Computed effects of mutations in a nanobody modelled against the thiamine biosynthesis protein ThiS

The nanobody covers a face of ThiS made of strand residues and neighbouring loops, joined by a single lysine from a helix. Much of this surface is nonpolar, with an exposed phenylalanine near its middle, but it also offers backbone groups for hydrogen bonding and a positive charge. The target was ThiS from Pseudoalteromonas, a small protein that carries sulfur for thiamine synthesis. Structures and binding effects alike were computed, not measured, and the predictions could be wrong.

Target sequence, ThiS: MNILINSQQHKVKESAFLADVLKDFSQSKNIKASFAVALNSQFVAKGNYATTVLNAGDKIDIMSPIAGG
Starting nanobody sequence: QVQLVESGGGLVQAGGSLRLSCAASGSTFLIEIMGWYRQAPGKERELVAAIDFDDGIAYYADSVKGRFTISRDNAKNTVYLQMNSLKPEDTAVYYCAALLYGSRPTYWGQGTQVTVSS

Modelled complex:
Amino acid sequence: MNILINSQQHKVKESAFLADVLKDFSQSKNIKASFAVALNSQFVAKGNYATTVLNAGDKIDIMSPIAGG
Amino acid sequence: QVQLVESGGGLVQAGGSLRLSCAASGSTFLIEIMGWYRQAPGKERELVAAIDFDDGIAYYADSVKGRFTISRDNAKNTVYLQMNSLKPEDTAVYYCAALLYGSRPTYWGQGTQVTVSS
Repeated sequence: MNILINSQQHKVKESAFLADVLKDFSQSKNIKASFAVALNSQFVAKGNYATTVLNAGDKIDIMSPIAGG
Repeated sequence: QVQLVESGGGLVQAGGSLRLSCAASGSTFLIEIMGWYRQAPGKERELVAAIDFDDGIAYYADSVKGRFTISRDNAKNTVYLQMNSLKPEDTAVYYCAALLYGSRPTYWGQGTQVTVSS
């Protein structure tokens, strides 16, 4: 299925969890820090990353602290 | 419940600076994170910056890193966005947003217009 991460299209497994997408994003950007995340313009609490299931067309905004990887 | 009131928007020349404020009232002790979104004409709303109320760590979108600084006044439940080195592409309505513990959806302010002329 296709989702948007920071306005760029990404292909992910059906019913992927937000935590899995964040893990892949962290590795691809070499970022070790935590994130601030919004799903469809709604903040997502850090405790909900592992239980948030993604759907096709979801828009994810991922922000990191100043120190990047 | 919280209420959010933005201020500090306006017109500024490219390269200039503005400081936005967001004052929170109501159940402010429940705030987990506060931040700023922006929406330019014809574009979707995007998350710009946020600050975690537990540890004070600030987060930024790549497009504003090094130019924008989010900060918090601990005594006043007010969050600021210092916007430096402004560019015409920063032109948007800026919205304050808050996430409360155990609460959904996100709470929103009414927005403040920022216009950067070239």

Residues were numbered sequentially along each chain, not by an antibody scheme. In the starting model, the binder's Ile33, Tyr37, Leu47, Ala50 and Leu99 packed against the target's Phe43. The binder's Asp52 formed a salt bridge with the target's Lys46, and its Tyr59 lay across Phe35, Ala36, Met63, Ser64 and Pro65 of the target while hydrogen bonding to Ser34 and Lys46. Each mutant below was compared with the current lead, which at first was this starting design.

The first mutation, p.Thr106Asn in CDR3, was worth a look, because it was predicted to improve binding to the target. Thr106 had used its side chain to hydrogen bond to the target's Gln42 and to the backbone of Phe43. Asn106 reached the backbones of Ser41 and Phe43 instead, and the binder's own backbone bond to Gln42 remained. The longer, polar amide side chain may suit this exposed stretch of target backbone. The mutant became the current lead.

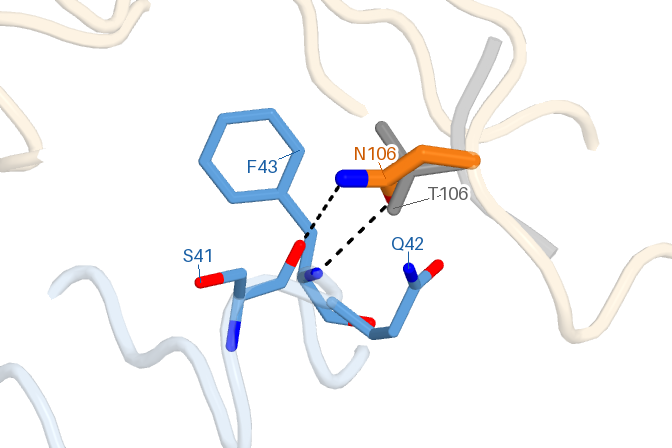
Close-up of p.Thr106Asn, with the old side chain in gray, the new one in orange and the target's Ser41, Gln42 and Phe43 in blue. Here and below, any dashes link polar atoms that lie close in one sampled model; the text counts only contacts that most of the models share.

The next mutation, p.Ala98Ile in CDR3, appeared in the predictions to impair binding to the target severely. Ala98 made only slight contact with the target's Phe43, and the model found no reliable placement for Ile98 at the interface. The added bulk may have been hard to fit beside Phe43. The lead was unchanged.

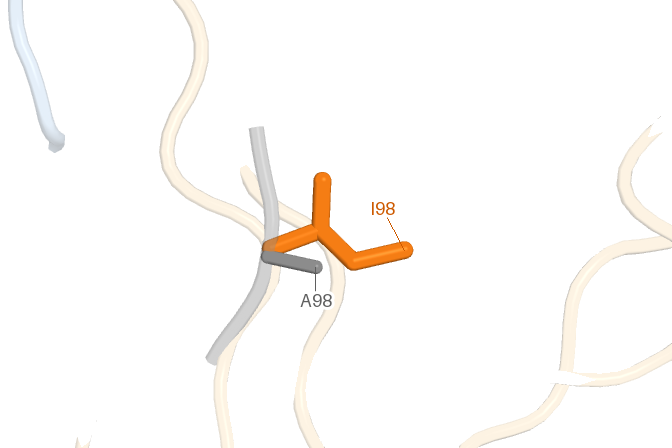
Close-up of p.Ala98Ile laid onto the pose of the earlier design, with no target residue close enough to be drawn.

In the p.Pro105Ile variant, also in CDR3, predicted recognition of the target was intact, at about the level of the lead. Pro105 had grazed the target's Gln42, and Ile105 did the same. With so little contact on either side of the change, a small effect is unsurprising. The mutation was not carried forward.

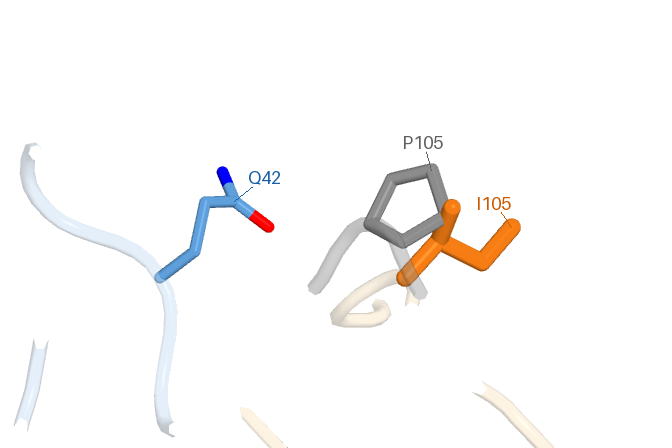
Close-up of p.Pro105Ile beside the target's Gln42.

When introduced into this binder, p.Gly35Phe in CDR1 was predicted to impair binding to the target. Gly35 had only brushed the target's Phe43, whereas Phe35 packed against it. That gain came with losses: the binder's Leu47 and Ala50 no longer packed on Phe43, and its Glu32 left the target's Ala45. The large ring probably displaced neighbours that were already using the same surface. The lead stayed as it was.

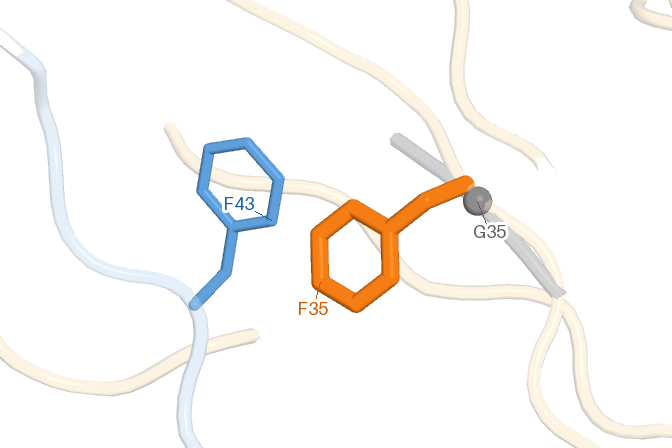
Close-up of p.Gly35Phe beside the target's Phe43.

Two mutations were then made together, p.Met34Leu in CDR1 and p.Ala58Leu in CDR2. Relative to the current lead, the pair was predicted to strengthen the association with the target. Leu34 touched the target's Phe43 as lightly as Met34 had. Residue 58 had skimmed Pro65 and Ile66 of the target, and as leucine it shared a backbone-to-backbone hydrogen bond with Ile66. Elsewhere, the binder's Tyr37 gained packing on the target's Ala38 and a side-chain hydrogen bond to the backbone of Phe43, while the binder's Glu44 exchanged its salt bridge with Lys59 for packing. The model does not show which mutation mattered more. Both entered the new lead.

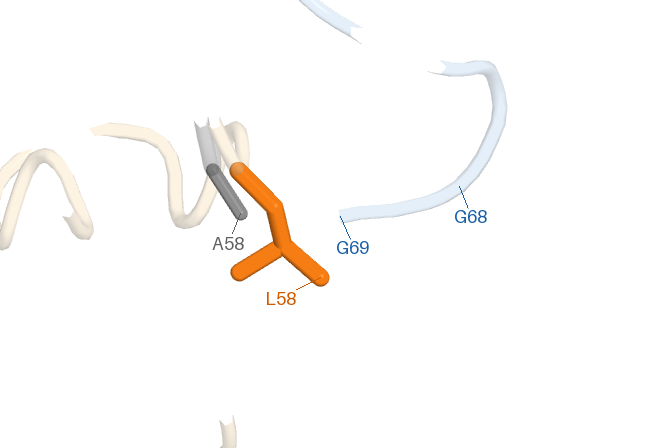
Close-up of p.Ala58Leu near the target's Gly68 and Gly69.

The CDR1 double mutant p.Ile33Val with p.Gly35Phe was worth a look, because it was predicted to impair binding to the target by a wide margin. Ile33 had packed on the target's Phe43 and Gly35 had lightly touched it; neither replacement could be placed with confidence. Phe35 had already been unfavourable alone in an earlier lead, so its bulk may have contributed again, but the share due to Val33 cannot be separated. Neither mutation was kept.

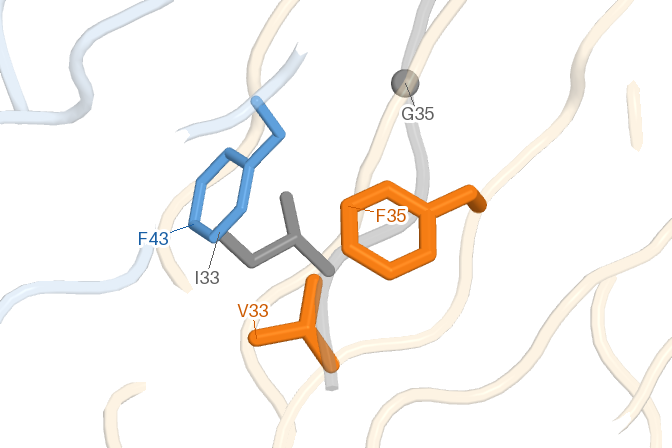
Close-up of p.Ile33Val and p.Gly35Phe beside the target's Phe43.

The next pair, p.Leu58Val in CDR2 and p.Asn106Thr in CDR3, appeared in the predictions to impair binding to the target greatly. The second mutation restored the original Thr106. In the lead, Leu58 shared its backbone bond with the target's Ile66, and the side chain of Asn106 bonded to the backbones of Ser41 and Phe43. The model gave no dependable position for either new residue. Losing the asparagine amide may have hurt, although the pair does not isolate it. The lead was retained.

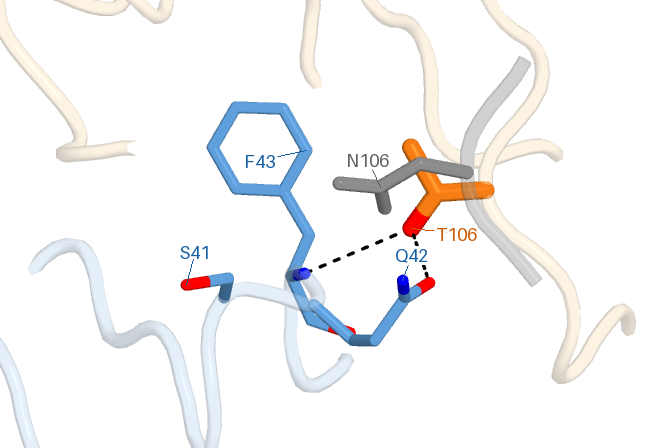
Close-up of p.Asn106Thr beside the target's Ser41, Gln42 and Phe43.

In the p.Asp52Leu variant, in CDR2, predicted recognition of the target was far poorer. Asp52 had held a salt bridge with the target's Lys46; Leu52 merely skimmed Ser34. The binder's Tyr37 also lost its contacts with Ala38 and the backbone of Phe43, and a new contact between the binder's Leu99 and the target's Val44 did not make up the difference. The likeliest reason is charge, since leucine cannot pair with a lysine. The lead did not change.

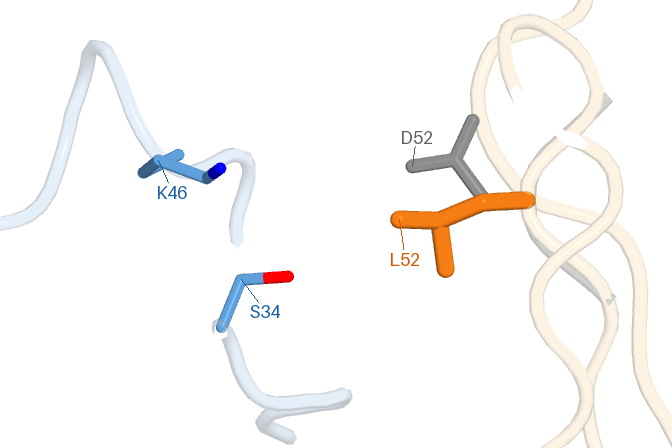
Close-up of p.Asp52Leu beside the target's Ser34 and Lys46.

When introduced into this binder, p.Tyr59Gln in CDR2 was predicted to impair binding to the target drastically. Tyr59 had been one of the broadest contacts in the complex, packing on five target residues from Phe35 to Pro65 and hydrogen bonding to Ser34 and Lys46. No trustworthy pose emerged for Gln59. Glutamine is polar but has no aromatic ring, so it probably could not replace that packing. The lead kept its tyrosine.

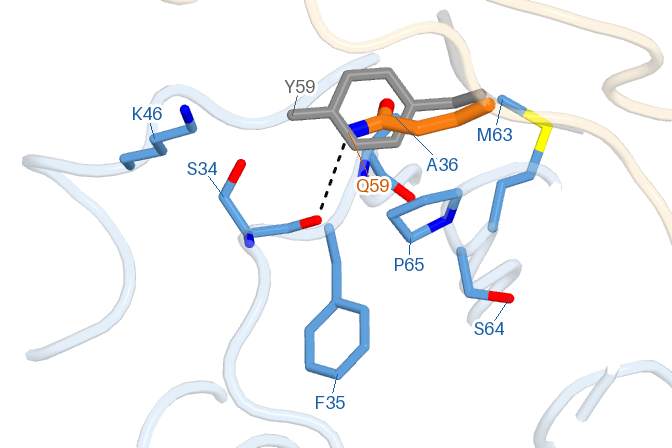
Close-up of p.Tyr59Gln beside the target's Ser34, Phe35, Ala36, Lys46, Met63, Ser64 and Pro65.

Relative to the current lead, p.Glu32Gln in CDR1 was predicted to strengthen the association with the target. Glu32 had lightly touched the target's Ala45 and Lys46, and Gln32 touched only Ala45. The binder's Tyr59 gained packing on Ser34, while its Leu58 lost the backbone bond to Ile66. These small exchanges do not explain the gain, particularly as the mutation removed a negative charge near a lysine. The mutant became the current lead.

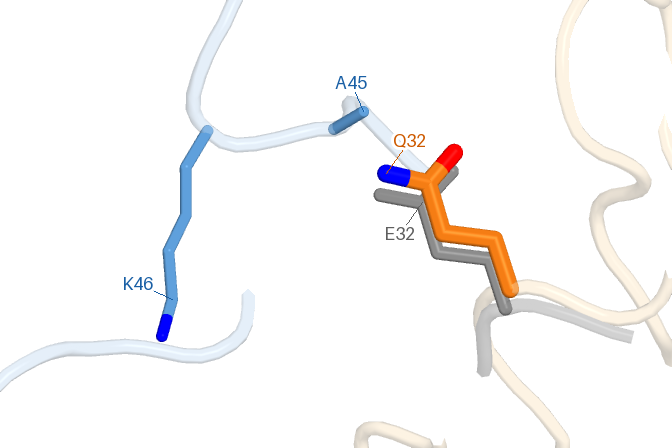
Close-up of p.Glu32Gln beside the target's Ala45 and Lys46.

The CDR3 mutation p.Leu99Phe was worth a look, because it was predicted to impair binding to the target by a large amount. Leu99 had packed on the target's Phe43 and Ala45, but Phe99 had no settled position in the model. Both side chains are nonpolar, so the larger size of phenylalanine is the more likely problem. Leu99 stayed in the lead.

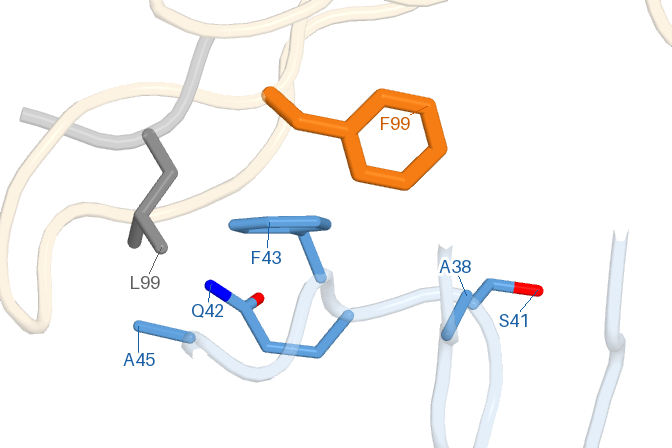
Close-up of p.Leu99Phe beside the target's Ala38, Ser41, Gln42, Phe43 and Ala45.

The double mutant p.Gly35Arg, in CDR1, with p.Tyr59Phe, in CDR2, appeared in the predictions to impair binding to the target severely. Gly35 had lightly touched the target's Phe43, and Tyr59 had combined broad packing with hydrogen bonds to Ser34 and Lys46. Neither new residue was placed reliably. Phe59 keeps the ring but lacks the hydroxyl, while Arg35 adds bulk and charge; either could have been harmful, and the pair cannot tell them apart. Both were dropped.

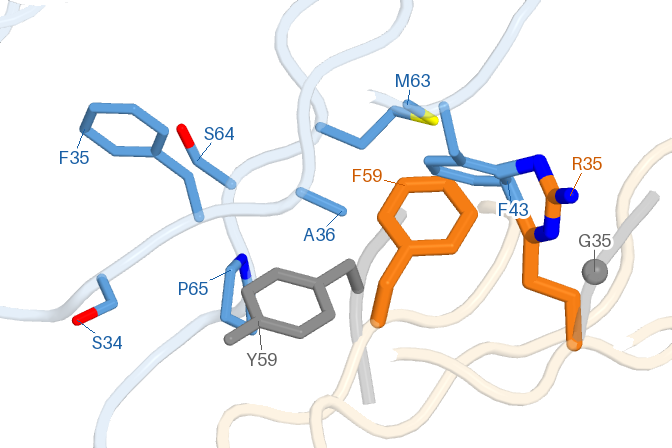
Close-up of p.Tyr59Phe and p.Gly35Arg beside the target's Ser34, Phe35, Ala36, Phe43, Met63, Ser64 and Pro65.

In the p.Asp55Pro variant, in CDR2, predicted recognition of the target was much poorer. Asp55 had formed a salt bridge with the target's Lys46, and Pro55 had no lasting contact with the target. The binder's Asp52 lost its own bridge to Lys46 as well, and Leu47 lost its backbone bond to Asp61. New packing by the binder's Arg45, Leu99 and Arg104 did not offset this. Removing a negative charge facing Lys46 is the simplest explanation. The lead was unchanged.

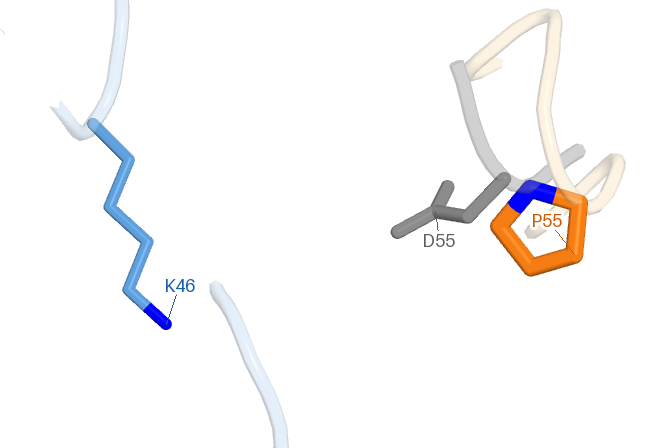
Close-up of p.Asp55Pro beside the target's Lys46.

The mutation p.Pro105Ile was then tested again, now in a lead that carried Leu34, Leu58 and Gln32. When introduced into this version of the binder, it was predicted to improve binding to the target. As before, residue 105 only grazed the target's Gln42, both as proline and as isoleucine. The contacts explain neither the gain nor why it was absent in the earlier lead. This time the mutation was carried forward.

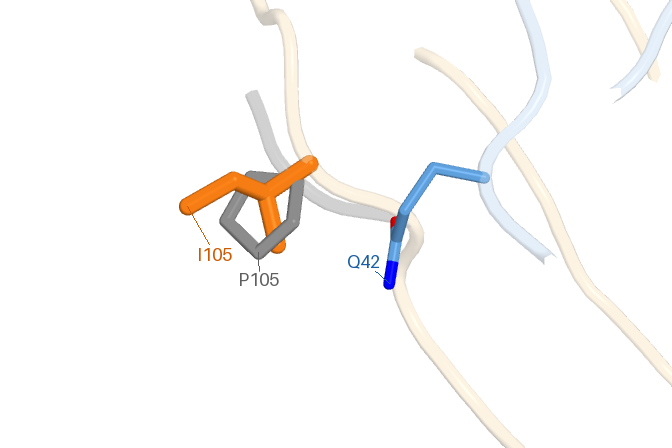
Close-up of p.Pro105Ile, in the later lead, beside the target's Gln42.

Relative to the current lead, p.Leu99Asn in CDR3 was predicted to weaken the association with the target greatly. Asn99 still packed on the target's Phe43 but lost Ala45. The binder's Arg45 and Leu47 each lost a backbone bond, to Ser41 and Asp61 respectively, while its Glu44 gained a salt bridge with Lys59. A polar amide is probably a poor match for the nonpolar surface that Leu99 had covered. The leucine was kept.

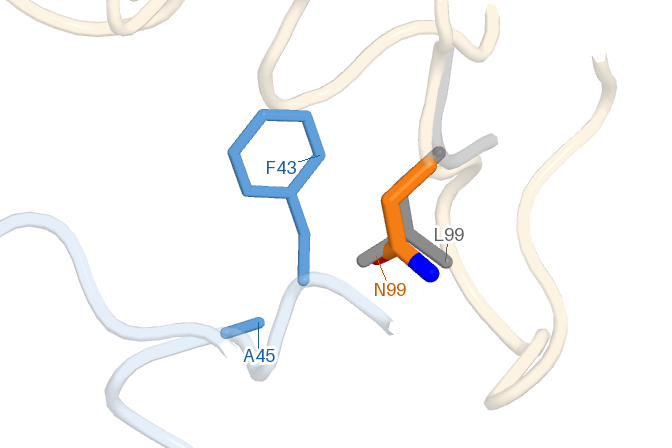
Close-up of p.Leu99Asn beside the target's Phe43 and Ala45.

The CDR2 mutation p.Leu58Lys was worth a look, because it was predicted to impair binding to the target. Leu58 had touched the target's Pro65 lightly, and Lys58 grazed both Pro65 and Ile66. The binder's Tyr37 even gained a hydrogen bond to the backbone of Ser41. Contacts alone therefore do not account for the loss, though a charged side chain may be less suited to this nonpolar edge. The lead kept Leu58.

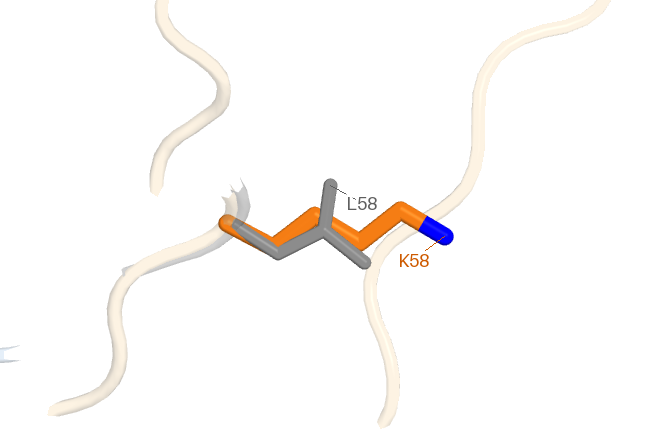
Close-up of p.Leu58Lys, with no target residue close enough to be drawn.

The last mutation, p.Leu34Gln in CDR1, appeared in the predictions to have essentially no effect on binding to the target. Leu34 had no lasting contact with the target, and Gln34 only brushed Phe43. A position so little involved in the interface may tolerate either side chain. The mutation was not adopted.

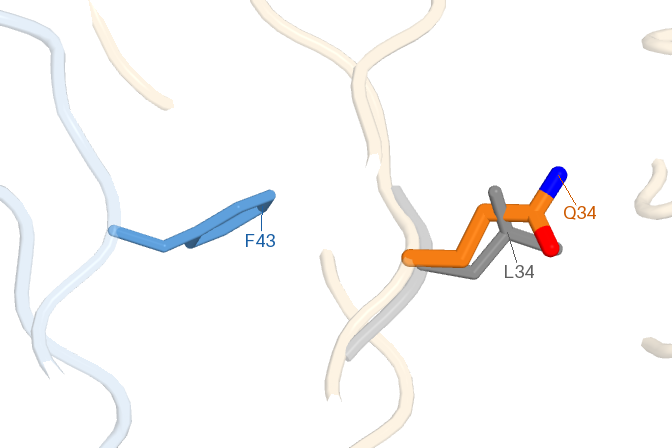
Close-up of p.Leu34Gln beside the target's Phe43.

The best design overall was therefore the lead carrying p.Glu32Gln, p.Met34Leu, p.Ala58Leu, p.Pro105Ile and p.Thr106Asn. It was predicted to bind far better than the starting nanobody.

Final nanobody sequence: QVQLVESGGGLVQAGGSLRLSCAASGSTFLIQILGWYRQAPGKERELVAAIDFDDGILYYADSVKGRFTISRDNAKNTVYLQMNSLKPEDTAVYYCAALLYGSRINYWGQGTQVTVSS

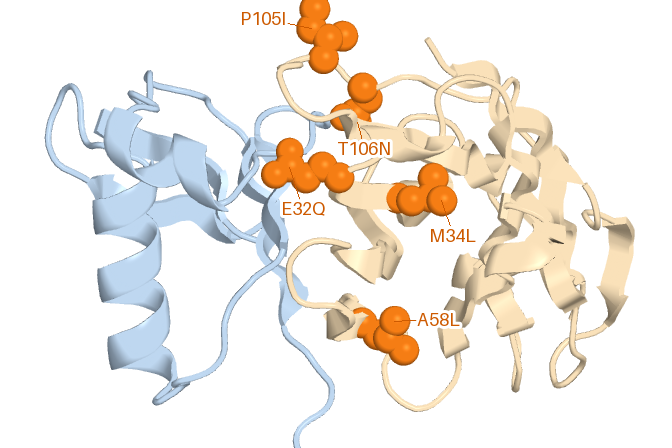
The whole final complex, with the target in pale blue, the binder in pale orange and the side chains that differ from the start as orange spheres.

For this face of ThiS, the predictions favored a nonpolar centre bordered by charge and hydrogen bonding. Around the target's Phe43, they favored leucine at binder position 99, where both a larger aromatic and a polar amide fared much worse, and small residues at 98 and 35, where every bulkier replacement tested was unfavourable, though some at 35 came in pairs. Facing the target's Lys46, they favored aspartate at both 52 and 55. At position 59 they favored tyrosine, for its ring and probably also its hydroxyl, although the loss of the hydroxyl was tested only alongside another mutation. Asparagine at 106 suited the exposed backbone of Ser41 and Phe43. Leucine at 58 was preferred to lysine, while its advantage over alanine or valine rests on paired mutations. Position 34 accepted leucine or glutamine. The gains from glutamine at 32 and isoleucine at 105 remain unexplained by contacts, and the latter appeared only in the later lead. The changes to avoid were extra bulk close to Phe43, loss of negative charge opposite Lys46, and loss of the broad aromatic contact made by Tyr59.